Mutational analysis of a minibinder for a DUF3291 protein

The target is a DUF3291 domain-containing protein.

Target sequence: MLRSRWRAGPAAGAQGPVLVAITEFTARNPLHLPGIARAGFALAREWDDLEGAVGVWLWAEPGRRRTGSVSVWTGERAVRGFVRLPAHVAIMRRYRGRGSLSSATWTAERFDEREIWRTAYRRLSRAPEGAAPRP

Starting binder sequence: SKSSRVSRILELIDAMVELLESFEVSDSPDSIREYRFIIRQMNTIARRALKRVKKSGGNEEDVRRLKRFIRRADSYRASVKRSQ

Predicted structure:
């Protein structure tokens, strides 16, 4: 699995519980992966403006036609703001029907970069059966 | 249009280069396999596109751009081998 560097958001250093969101896109055609990954990195450039964003990693497994994100938020309100972001919606529309999307969330008692990534990696190493809840 | 098709291929190639450059360099076998997979795909796409452009009588600039890309992909391959 390839992983980006951590990109901090405006809520970096937040104390207390955080909401972790993972997304996974599995492409039908491996040629879609470079484009969706580029769109993910372009969206990550807006992280500095996302209220309640602690930060994000992007990840990819090109050999398995998989790519996505692990993002950390101060709470569910912040995640909803991100889900409704026009740039995020545009990406979802562009790649609709070109693969399957799954997502999961959980609460961590506090931000711990190594623990959050280890948990996310473990979840991503086990493909979910059927559709998963969206973040 | 025919020029927009070559432009779309070159955009895909640029996205693959960004993919290689945006992720952390890692010594793990799993990361190396994924880098090698991307590099193989880059070479396959570029060589197929070059063959089609040459057969259709495509312009010399498109040929030069695709040849430059193939050289970049070969450089990435050499770099990955040296890291081992």
């Amino acid at each position: 699995m390839l992983r980006s560097r951590w990109r901090a958001g405006p809520a970096a250093g937040a104390q207390g519980p955080v909401l972790v969101a993972i997304t996974e896109f599995t492409a039908r055609n491996p040629l879609h992966l470079p484009g969706i990954a580029r769109a993910g990195f372009a969206l990550a450039r807006e992280w500095d403006d996302l209220e309640g964003a602690v930060g994000v990693w992007l990840w990819a497994e090109p050999g398995r036609r998989r790519t996505g994100s692990v993002s950390v938020w101060t709470g569910e309100r912040a995640v909803r703001g991100f889900v409704r972001l026009p740039a995020h919606v545009a990406i979802m529309r562009r790649y609709r029907g070109r693969g399957s999307l799954s997502s999961a969330t959980w609460t961590a008692e506090r931000f711990d970069e190594r623990e959050i990534w280890r948990t996310a990696y473990r979840r991503l190493s086990r493909a979910p059966e059927g559709a998963a809840p969206r973040p | 249009s025919k020029s927009s098709r070559v432009s779309r291929i070159l955009e895909l190639i640029d996205a693959m280069v960004e993919l290689l450059e945006s992720f952390e360099v890692s010594d793990s076998p799993d990361s190396i396999r994924e880098y090698r997979f991307i590099i193989r795909q880059m070479n396959t796409i570029a060589r197929r596109a070059l063959k089609r452009v040459k057969k259709s009588g495509g312009n010399e600039e498109d040929v030069r751009r695709l040849k430059r890309f193939i050289r970049r992909a070969d450089s990435y391959r050499a770099s990955v081998k040296r890291s081992q």

All structures and binding effects described here come from prediction, and none has been measured.

The first design carries E34L in the binder's second helix. The original glutamate lies against target L2, E61 and P62 and hydrogen-bonds to the backbone of G63, although it shares a negative charge with E61. The prediction flags E34L as probably binding far more loosely than the baseline, the best design so far, which here is the starting sequence. No reliable bound arrangement emerges for the mutant. Leucine cannot form a side-chain hydrogen bond, which may account for the loss, and the glutamate stays.

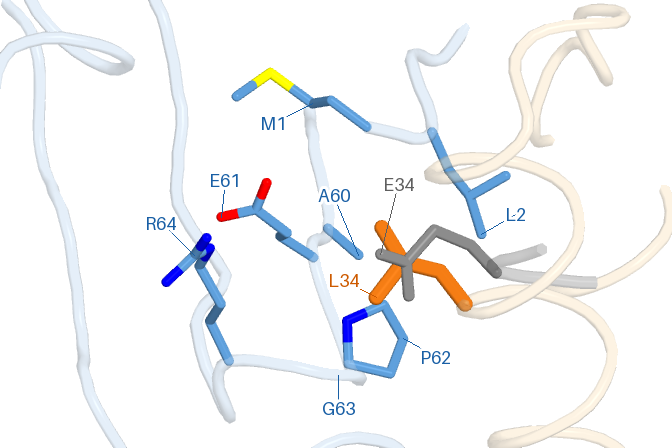
E34L beside target L2, E61, P62 and G63, with the old side chain in gray, the new one in orange and target residues in blue. Throughout, dashed lines are the polar contacts of just the one model drawn; some don't hold up in repeat predictions, and the text doesn't count them.

Y35P changes the next residue of that helix, a tyrosine resting on target L2. Predicted affinity after Y35P stands far below that of the baseline. Proline still reaches L2, but binder E34 loses its contact with that residue, and binder L12 parts from target P34. Proline lacks the amide hydrogen that helical hydrogen bonding requires, so it probably distorts the helix and shifts other side chains.

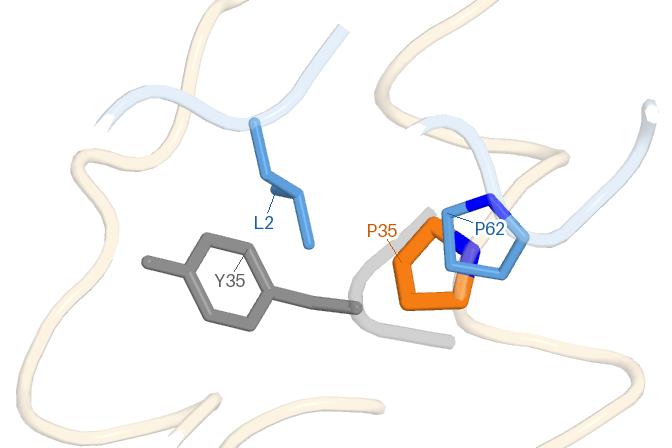
Y35P with target L2 and P62.

S22Y enlarges a serine in the first helix that touches target F41. Should S22Y be adopted, the target is expected to be held more tightly. The tyrosine spans target S4, F41 and L58, while binder E18 and L19 also settle against F41. Fuller burial of this aromatic target residue is a plausible source of the gain. This design becomes the baseline.

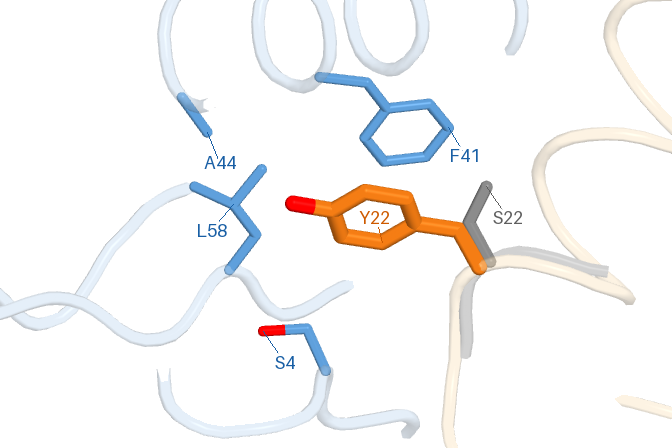
S22Y among target S4, F41, A44 and L58.

The next design combines A15M and F37K. The alanine, in the first helix, meets target P34 and R38, and the phenylalanine, in the second, covers target P62 and G63. The pair is flagged as likely to bind far more loosely than the baseline. Methionine adds a contact with target G35, but lysine keeps only G63, and binder F23 comes away from target F41. Losing an aromatic ring against P62 could be costly, as could crowding at binder position 15, and the two effects cannot be separated.

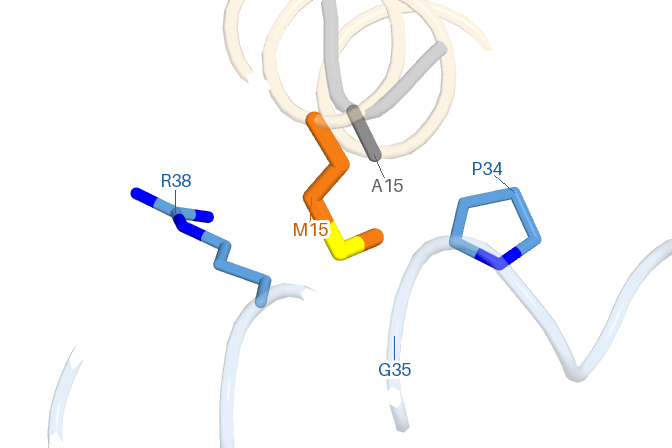
A15M next to target P34, G35 and R38.

E34N and I38W both alter the second helix where it faces target P62. The isoleucine touches that proline, while the glutamate also reaches target L2, E61 and G63. Computed affinity after these mutations stands below that of the baseline. Asparagine preserves the glutamate's packing and hydrogen bond, and tryptophan extends to target L33 and P34. Binder D30 gains a hydrogen bond to the backbone of target M1 but approaches the like-charged E61. The added contacts bring no net benefit, perhaps because the large ring fits with some strain.

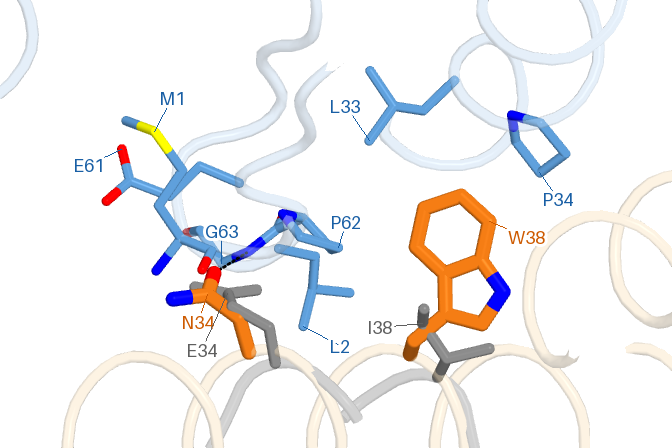
E34N and I38W with target L2, L33, P34, E61, P62 and G63.

Y22G removes the ring lying across target S4, F41 and L58, and the accompanying E34Q neutralizes the glutamate beside target E61. Should both be adopted, the model has the target held about equally tightly. Glycine only grazes the target, and binder E18 and L19 lose touch with F41. Glutamine maintains the hydrogen bond to target G63. Either the mutations offset each other or neither matters much here, and the baseline is unchanged.

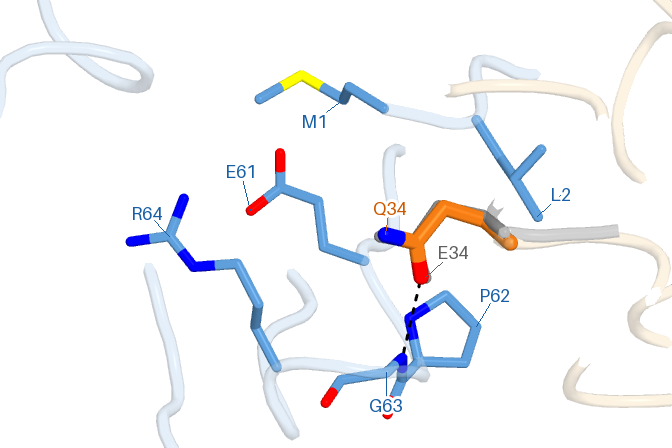
E34Q near target L2, E61, P62 and G63.

L19W replaces a first-helix leucine that sits against target P34, A37 and F41. The prediction marks it as a probable loosening relative to the baseline. Tryptophan retains those neighbors and adds target L33, A60 and P62, so the contacts alone do not explain the decline. The space may simply accommodate leucine more comfortably than a rigid indole.

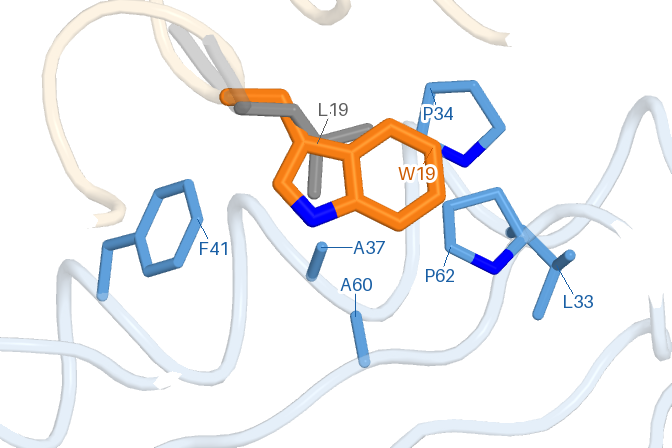
L19W surrounded by target L33, P34, A37, F41, A60 and P62.

A15S adds a hydroxyl to the alanine facing target P34 and R38, while N43R replaces a second-helix asparagine with no persistent target contact. Modelled affinity after the two mutations stands above that of the baseline. Serine remains against P34 and hydrogen-bonds to R38, whereas the new arginine finds no steady partner on the target. The hydrogen bond is a possible cause, but arginine also favors helices more than asparagine does, so neither mutation can claim the gain alone. Both are carried forward.

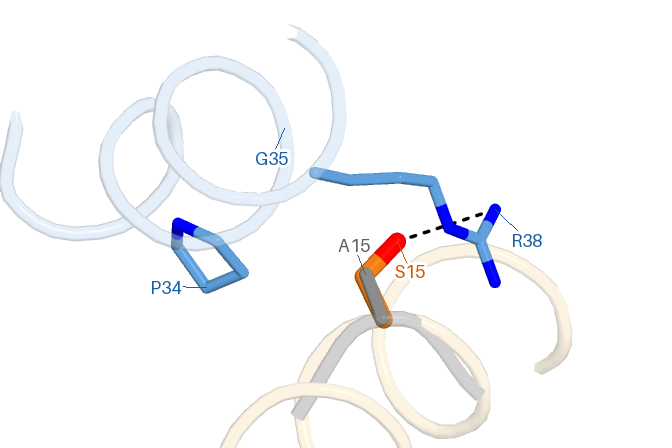
A15S facing target P34, G35 and R38.

The following design applies S15A, undoing the serine that bonds to target R38, together with E34Q at the contact with target L2 and E61 to G63. With both adopted, the target is predicted to be held about as tightly as before. Alanine keeps only P34, glutamine preserves the bond to G63, and binder E24 gains a salt bridge to target R5. The serine's hydrogen bond thus seems dispensable, at least in this combination. The baseline retains S15 and E34.

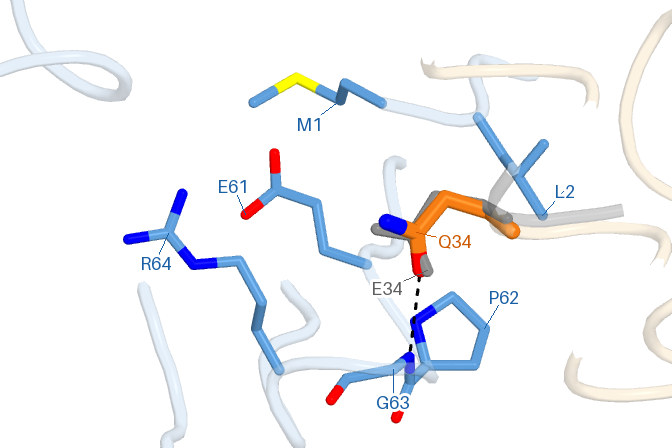
E34Q alongside target M1, L2 and E61 to R64.

Y22G is next paired with I45Q. The tyrosine covers target S4, F41 and L58, and the isoleucine, in the second helix, just brushes target L31. The calculation flags this pair as probably binding more tightly than the baseline. Both new residues make only glancing contact. Binder S15 now leans on target R38, while binder E18 and L19 withdraw from target F41. These contacts do not explain the improvement, although replacing a possibly exposed isoleucine with a polar residue might contribute. Both mutations enter the baseline.

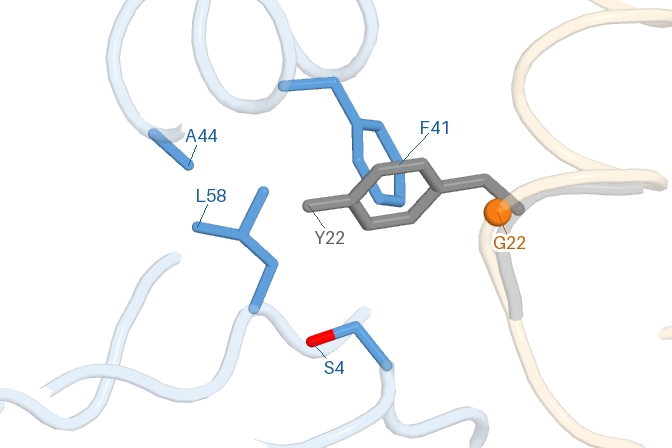
Y22G with target S4, F41, A44 and L58.

D14A removes a first-helix carboxylate that only skims target R38. Predicted affinity after D14A stands roughly level with that of the baseline. Alanine makes no lasting contact with the target, suggesting that the aspartate is too peripheral to gain much from the arginine's charge. The mutation is not kept.

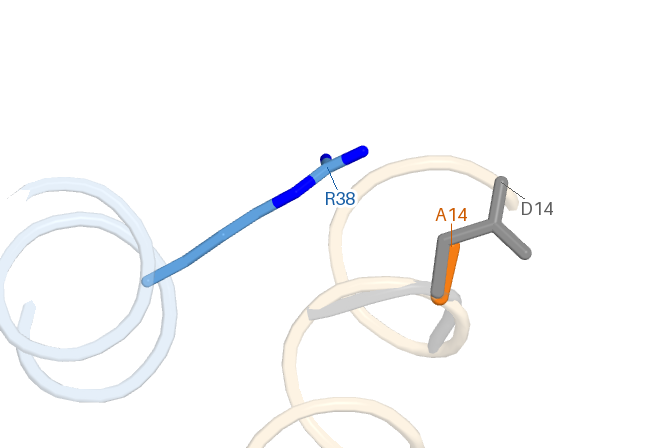
D14A near target R38.

E34Q now appears alone, at the glutamate that touches target L2, E61 and P62 and bonds to G63. Should it be adopted, the target is expected to be held about equally tightly. Glutamine reproduces these contacts without the charge. Binder D30 gains a hydrogen bond to target M1 and a salt bridge to target R64, but also comes close to E61, so one repulsion may be traded for another. A negative charge at binder position 34 appears unnecessary, though the baseline keeps it.

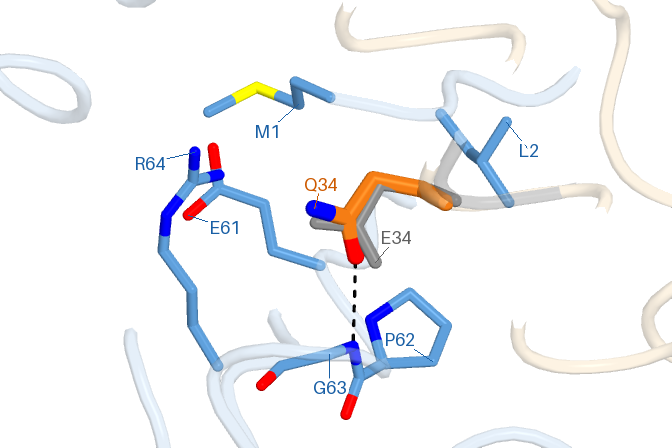
E34Q with target M1, L2, E61, P62, G63 and R64.

M16I and L19K change two hydrophobic residues of the first helix. Both touch target P34, and the leucine also meets target A37. The prediction flags this design as probably much looser in its binding than the baseline. Isoleucine stays on P34, but lysine leaves the nonpolar patch for target R38 and lies near the positive charge of target R45. Binder E18 loses its salt bridges to both arginines. Lost packing and charge repulsion make the lysine the likelier cause, although it is not tested alone.

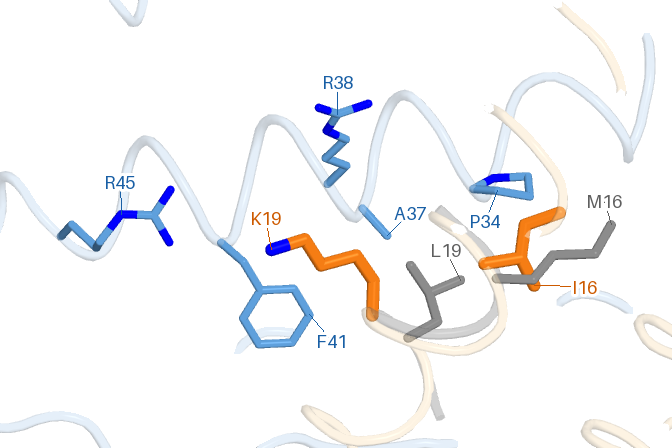
M16I and L19K opposite target P34, A37, R38, F41 and R45.

E11D shortens a first-helix glutamate at the fringe of target R38. Computed affinity after E11D is about level with that of the baseline. Aspartate keeps the charge and the same marginal contact, so chain length probably matters little this far out. The glutamate remains.

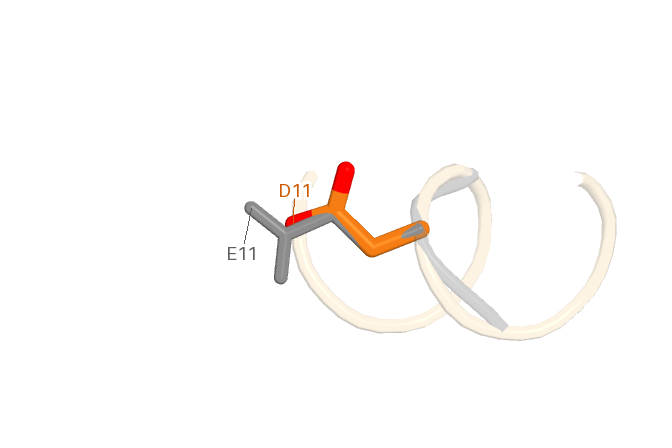
E11D, with no target residue near enough to be drawn.

S15F and F23Y come together in the next design. The serine touches target P34 and R38, while the phenylalanine, in the loop following the first helix, nestles among target L2, R3, S4, F41, L58, W59 and A60. Should the pair be adopted, the target is predicted to be held more weakly. F15 adds a contact with target G35, but Y23 loses target S4 and L58. The added hydroxyl may displace the ring in its largely nonpolar pocket, though bulk at binder position 15 could also contribute.

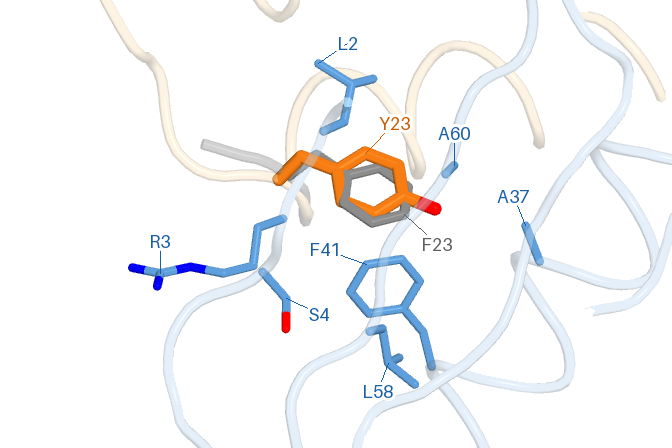
F23Y among target L2, R3, S4, F41, L58 and A60.

S15D places an acid at the serine adjoining target P34 and R38. The model flags it as probably indistinguishable from the baseline. Aspartate keeps both contacts, reaches target G35 and forms a salt bridge with R38. The cost of stripping water from the carboxylate may cancel the benefit of the ion pair. The serine is retained.

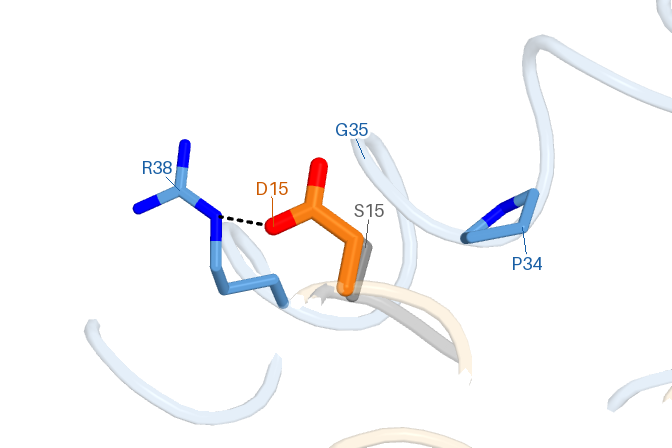
S15D beside target P34, G35 and R38.

E18S replaces the first-helix glutamate that rests on target R38 and forms salt bridges with both R38 and R45. Expected affinity after E18S stands about level with that of the baseline. Serine gives up the ion pairs but still touches R38 and hydrogen-bonds to it. Salt bridges exposed to water often contribute little net energy, which may be why a neutral partner suffices. The baseline keeps E18.

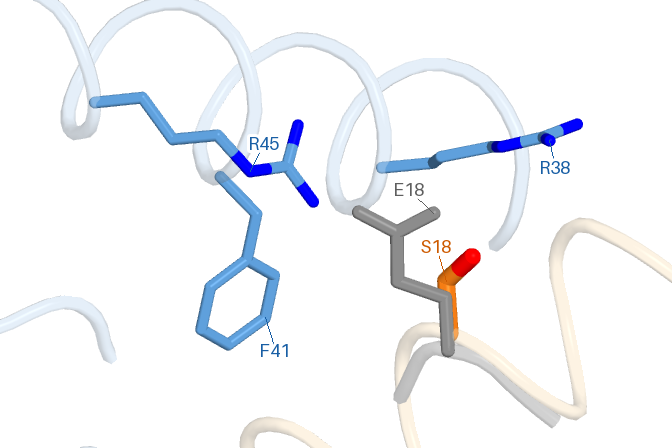
E18S with target R38, F41 and R45.

F23K and E34I alter, respectively, the ring enclosed by target residues including L2, F41, L58 and W59 and the glutamate bonded to target G63. Should they be adopted, the target is predicted to be held far more weakly. The model finds no dependable placement for this binder, so its new contacts are unknown. A charge in the nonpolar pocket and the loss of the hydrogen bond are both plausible causes, the latter in keeping with E34L.

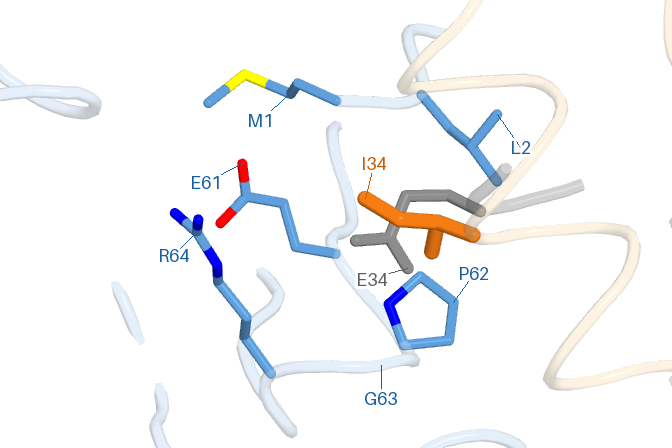
E34I, overlaid on the earlier design's pose, with target L2, E61, P62 and G63.

The best design overall is the one obtained with Y22G and I45Q. It differs from the start by A15S, S22G, N43R and I45Q, has a confidently modelled interface, and is predicted to bind far better than the starting binder.

Final binder sequence: SKSSRVSRILELIDSMVELLEGFEVSDSPDSIREYRFIIRQMRTQARRALKRVKKSGGNEEDVRRLKRFIRRADSYRASVKRSQ

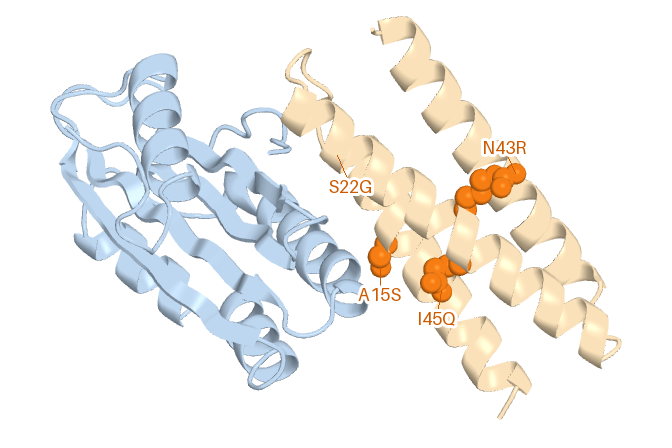
The whole final complex, with the target in pale blue, the binder in pale orange and side chains that differ from the start as orange spheres.

The predictions favor a binder that keeps phenylalanine at position 23, in the pocket lined by target L2, F41 and L58 to A60, with binder E24 pairing its backbone with that of target R3. Along the first helix, the aliphatic L12, M16 and L19 cover the surface around target P34. Near target R38, position 15 suits a small residue such as serine, alanine or aspartate, and position 18 accepts glutamate or serine. On the second helix, position 34 favors glutamate or glutamine, which can hydrogen-bond to the backbone of target G63, while binder Y35 rests on target L2 and binder F37 and I38 on target P62.

Binder positions 11 and 14 appear to matter little. Tyrosine at position 22 improves on serine in the predictions, yet the best design has glycine there, and the separate contributions of G22, R43 and Q45 are unresolved. The predictions disfavor proline at position 35, a nonpolar residue at 34 and tryptophan at 19. On the less certain evidence of paired mutations, they also disfavor lysine at 19, 23 or 37, tyrosine at 23, and bulkier residues at 15 or 38. Reaching more of this target's surface does not by itself raise predicted affinity.